Scientist: The target is a major tail protein, or possibly one domain of it. Its sequence is: MAKTATPMGAEPIGTTSASGSFSGKTRYFPIKSAEGTSIFYGDFVKLVTAGGVVTVAKDTGTATLTPVGIFLGCTYTDPNTKQTTFAQSYNTSIAADDINAIVLDDPNVEFRMQADGAVAKGKIGSNIAVVQTAGSTDIGRSKNALDASTAATTNTLPIRILGFVESGESTAGDAFTDLIVKFNAGMHSYDKPLGI

The starting minibinder is: SHYLIMTLKELIRTLEEDEDLPKHARWVKRQLNRFIKDFPNDDYVQRKSKAMIKDINEGAKVDEIISMLQYVLMYAEQ

Where is the site?

Colleague: Mostly on target loops, around Ala5, Asp116 and Asp147, plus strand residue Gln114 and a short helix carrying Ser149. The binder faces it with helices 3 and 4. All structures and outcomes here are model predictions, so experiments might show different binding effects.

Scientist: Does the binder mutation Glu19→Gln give the target a stronger partner than our starting incumbent?

Colleague: No, a predicted equivalent. Neither side chain at this loop position keeps contact with the target, so losing the charge seems immaterial.

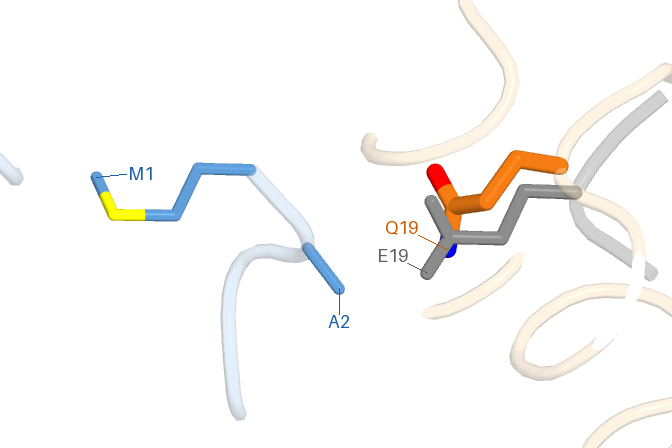
Glu19→Gln with target Met1 and Ala2, showing the old side chain in gray, the new in orange and target residues in blue. Throughout, dashed lines are the polar contacts of just the one model drawn; the description keeps to bonds found in a majority of the models.

Scientist: Does binding get worse or better with Ser67→Tyr?

Colleague: Much better, the predictions say. On helix 4, serine touches only the target's Phe176. Tyrosine instead lies against Lys3, Thr4, Ala5, Gln114, Asp116, Gly117 and Thr177, hydrogen-bonding to Gln114 and the Ala115 backbone. The binder's Tyr71 loses its own bond to that backbone, but the new ring probably fills space serine leaves empty. This candidate becomes the incumbent.

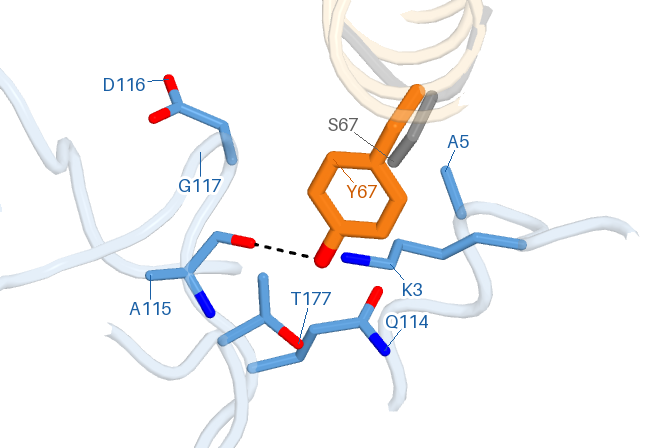
Ser67→Tyr among target Lys3, Ala5, Gln114, Ala115 and Asp116.

Scientist: Would I regret ordering Tyr44→Gln, Arg47→Gln and Gln70→Leu together?

Colleague: Probably; predicted binding gets far worse, and no reliable bound arrangement emerges. In the incumbent, helix 3's Tyr44 hydrogen-bonds to target Asp116 and touches Val131, while Arg47 pairs with Asp147 and bonds to Ser149. Helix 4's Gln70 bonds to the target's Ala5 backbone. All are replaced at once, so the blame can't be assigned.

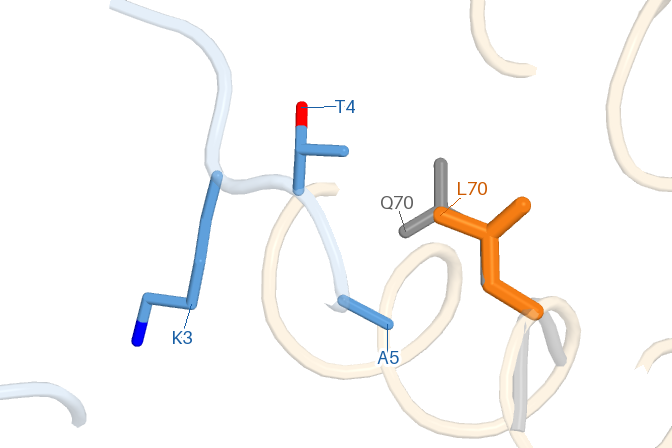
Gln70→Leu laid onto the incumbent's pose, beside target Lys3, Thr4 and Ala5.

Scientist: Does combining Tyr44→Arg, Asp63→Ser and Tyr67→Met weaken or strengthen binding?

Colleague: It weakens predicted binding severely, leaving the binder's placement uncertain. Asp63, on helix 4, only grazes the target's N-terminus, whereas both tyrosines supply packing and hydrogen bonds. Losing those rings is a plausible cause, though no mutation is isolated.

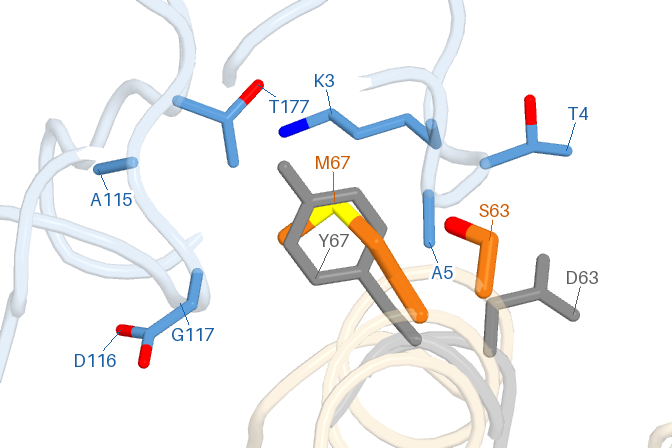
Tyr67→Met and Asp63→Ser with target Lys3, Ala5, Ala115 and Asp116.

Scientist: Any binding benefit from Tyr71→Phe?

Colleague: No predicted benefit, no harm. Either ring on helix 4 nestles against target Ala5, Pro7, Gln114, Ala115, Asp116 and Ala145. Only the hydrogen bond to Gln114 disappears, suggesting the hydroxyl is dispensable. The incumbent keeps tyrosine.

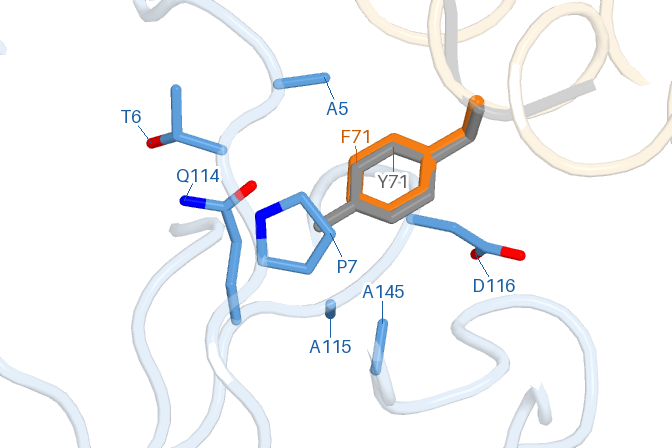
Tyr71→Phe among target Ala5, Pro7, Gln114 and Ala145.

Scientist: Does Ser49→Ala make a stronger partner?

Colleague: No, an equivalent one by prediction. Alanine generally suits helices, but this helix 3 position has no lasting target contact with either residue. The incumbent stays.

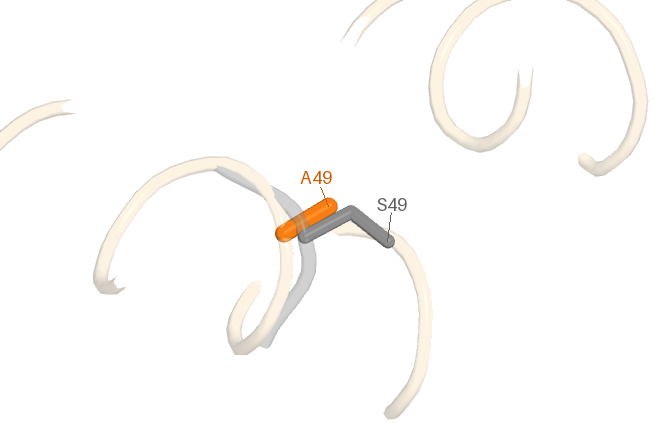
Ser49→Ala, with no target residue close enough to draw.

Scientist: Is binding worse or better with Tyr71→Asp?

Colleague: Far worse, most likely, with no dependable docking predicted. Aspartate removes the ring that covers target Ala5, Pro7 and Ala145. It would also put a negative charge by that nonpolar patch and near Asp116, which may compound the loss.

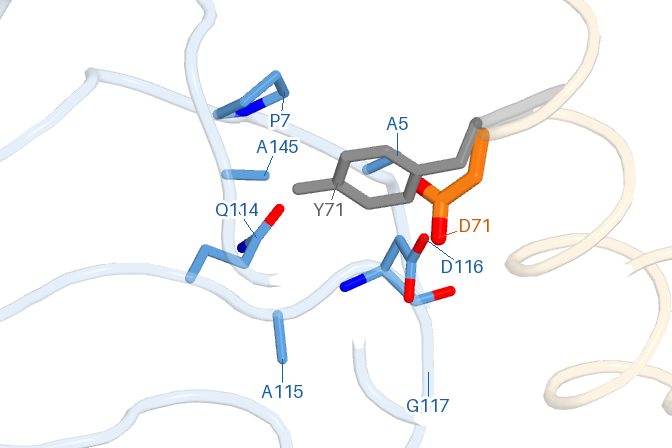
Tyr71→Asp laid onto the incumbent's pose, near target Ala5, Pro7, Asp116 and Ala145.

Scientist: Is Arg47→Met something I'd regret ordering?

Colleague: Probably; modelled binding gets worse. Methionine rests against target Ser149 and Thr150, but gives up the salt bridge to Asp147 and the hydrogen bond to Ser149. Nonpolar contact seems a poor substitute on this polar patch.

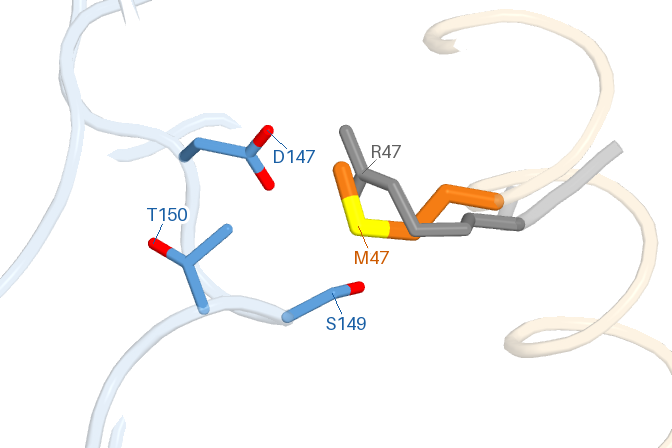
Arg47→Met beside target Asp147, Ser149 and Thr150.

Scientist: Does Arg47→Lys weaken or strengthen it?

Colleague: It weakens predicted binding. Lysine keeps the salt bridge to target Asp147 but touches Ser149 without hydrogen-bonding. Charge alone therefore seems insufficient; arginine's broad guanidinium group can engage both partners.

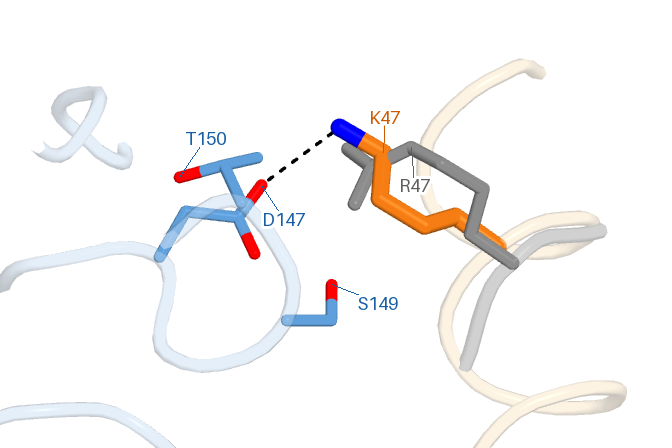
Arg47→Lys beside target Asp147, Ser149 and Thr150.

Scientist: Any benefit from Asp63→Met?

Colleague: Neither benefit nor harm is expected. Aspartate brushes target Met1, Ala2 and Lys3, while methionine settles against Ala2. Contact with this chain end apparently adds little, and the incumbent stands.

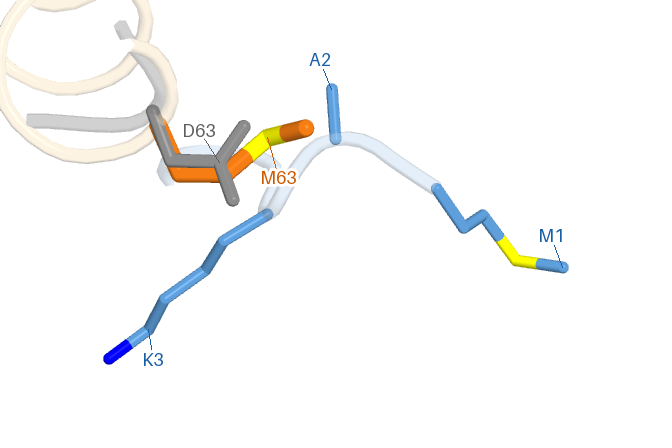
Asp63→Met near target Met1, Ala2 and Lys3.

Scientist: Would Gln70→Tyr give the target a stronger partner?

Colleague: No, a comparable one in the predictions. Glutamine's hydrogen bond to the target's Ala5 backbone gives way to a glancing contact with that residue. The bond looks expendable, but the ring earns nothing, so glutamine stays.

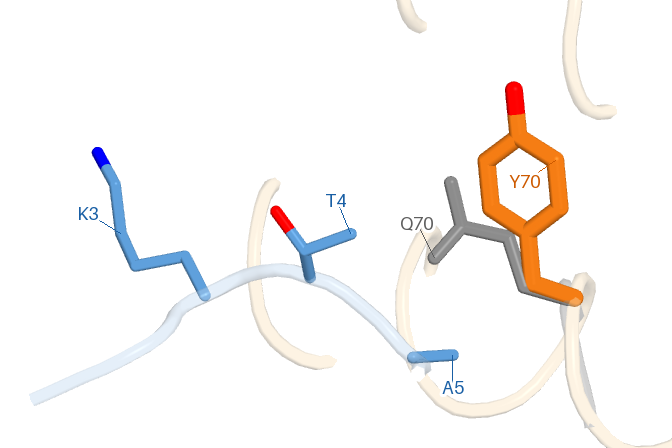
Gln70→Tyr beside target Lys3, Thr4 and Ala5.

Scientist: Worse or better with Tyr71→Val?

Colleague: Far worse, by prediction, and the binder finds no convincing position. Valine is nonpolar but short, and probably cannot span the target surface from Pro7 to Ala145. Since phenylalanine is tolerated and aspartate isn't, the large ring seems to be what counts.

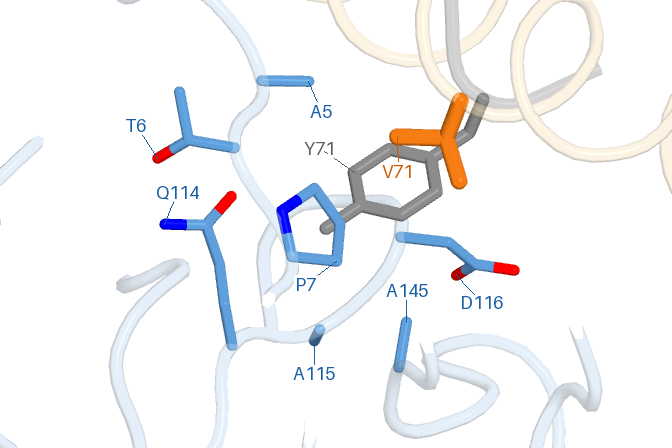
Tyr71→Val among target Ala5, Pro7, Gln114 and Ala145.

Scientist: Would I regret ordering Met74→Ile?

Colleague: No, it improves predicted binding and becomes the incumbent. Both residues sit on helix 4 against target Pro7, so the contacts don't explain the gain. The stiffer, branched isoleucine may simply fit proline's ring more snugly.

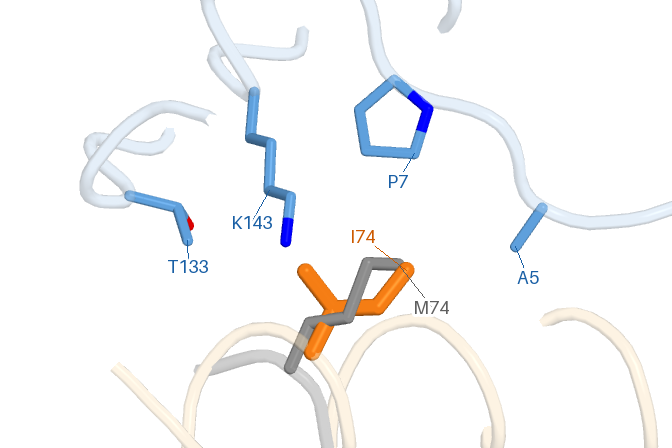
Met74→Ile with target Ala5, Pro7, Thr133 and Lys143.

Scientist: Do Ala51→Leu, Glu64→Pro and Tyr71→Phe together weaken or strengthen binding?

Colleague: They strengthen it in the predictions, and all carry forward into the new incumbent. On helix 3, Leu51 skims target Ser149, where alanine has no stable contact. Position 64 on helix 4 has none before or after. Phe71 preserves the ring's packing, though both it and the binder's Tyr67 now lack hydrogen bonds to target Gln114. Tyr71→Phe alone is neutral in the earlier background, and these contacts don't reveal what produces the gain.

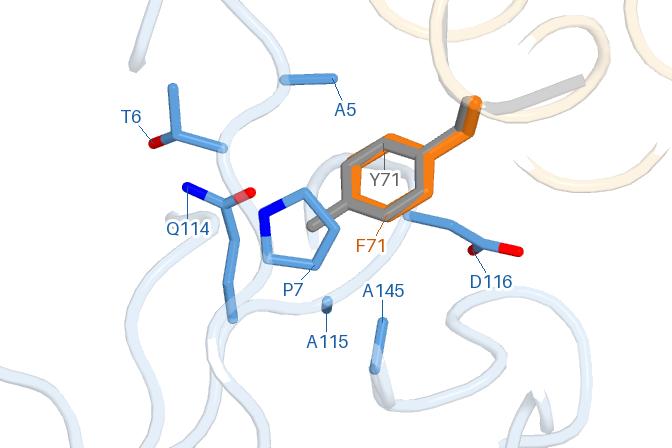
Tyr71→Phe with target Ala5, Pro7, Gln114, Asp116 and Ala145.

Scientist: Any binding benefit from Asp55→Tyr?

Colleague: None predicted, and no harm. Neither residue at this helix 3 position holds on to the target. The binder's Tyr67 regains its hydrogen bond to target Gln114, which suggests that bond matters little. The incumbent is unchanged.

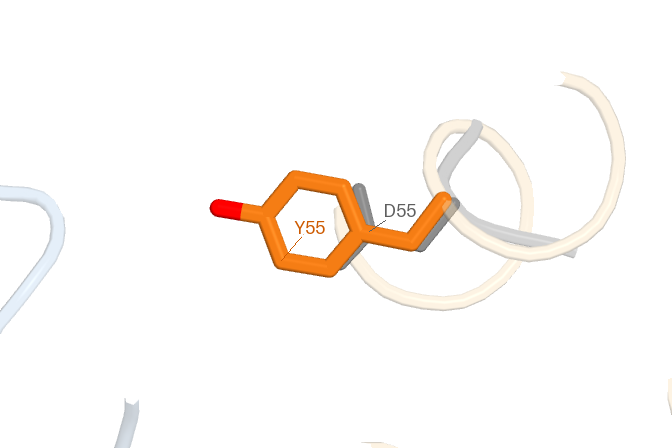
Asp55→Tyr, with no target residue near enough to show.

Scientist: Does Tyr67→Ile make a stronger partner than the incumbent?

Colleague: No, a much weaker one, as modelled. Isoleucine touches target Ala2, Lys3 and Phe176, abandoning the packing around Gln114, Asp116 and Gly117 and the hydrogen bond to the Ala115 backbone. Like serine, it apparently lacks the reach.

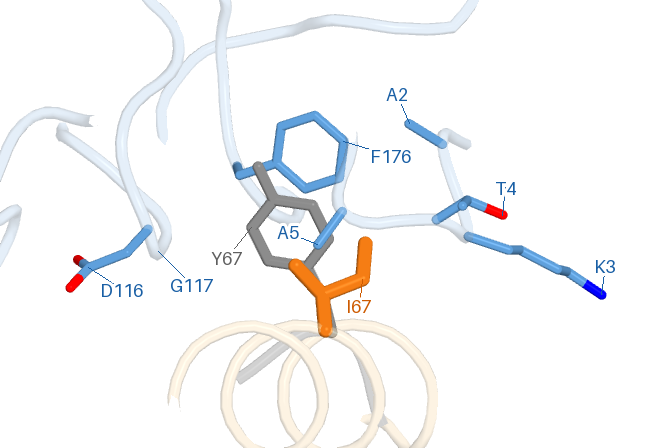
Tyr67→Ile with target Ala2, Lys3, Asp116, Gly117 and Phe176.

Scientist: Which design is best overall?

Colleague: The incumbent, carrying Ala51→Leu, Glu64→Pro, Ser67→Tyr, Tyr71→Phe and Met74→Ile. It is predicted to bind far better than the start, with a confidently modelled interface.

Its sequence is: SHYLIMTLKELIRTLEEDEDLPKHARWVKRQLNRFIKDFPNDDYVQRKSKLMIKDINEGAKVDPIIYMLQFVLIYAEQ

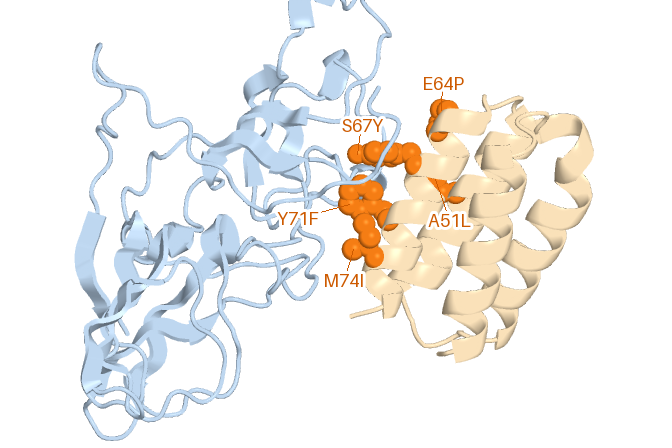
The whole final complex, with the target pale blue, the binder pale orange and side chains that differ from the start as orange spheres.

Scientist: What does this target want from a binder?

Colleague: On helix 4, the predictions favor tyrosine at 67, reaching the target's Ala115 backbone, an aromatic ring at 71 over Ala5, Pro7 and Ala145, and isoleucine at 74 against Pro7. On helix 3, they favor arginine at 47, engaging both Asp147 and Ser149.

The binder's Tyr44 and Lys48 also hold the target's aspartates, through a hydrogen bond and salt bridges respectively, and Gln78 bonds to the target's Ala134 backbone, though none is varied alone. Leu51 and Pro64 are supported only as part of their combination, while positions 19, 49, 55, 63 and 70 tolerate the single mutations tried.

The predictions argue against serine or isoleucine at 67, valine or aspartate at 71, and methionine or even lysine at 47.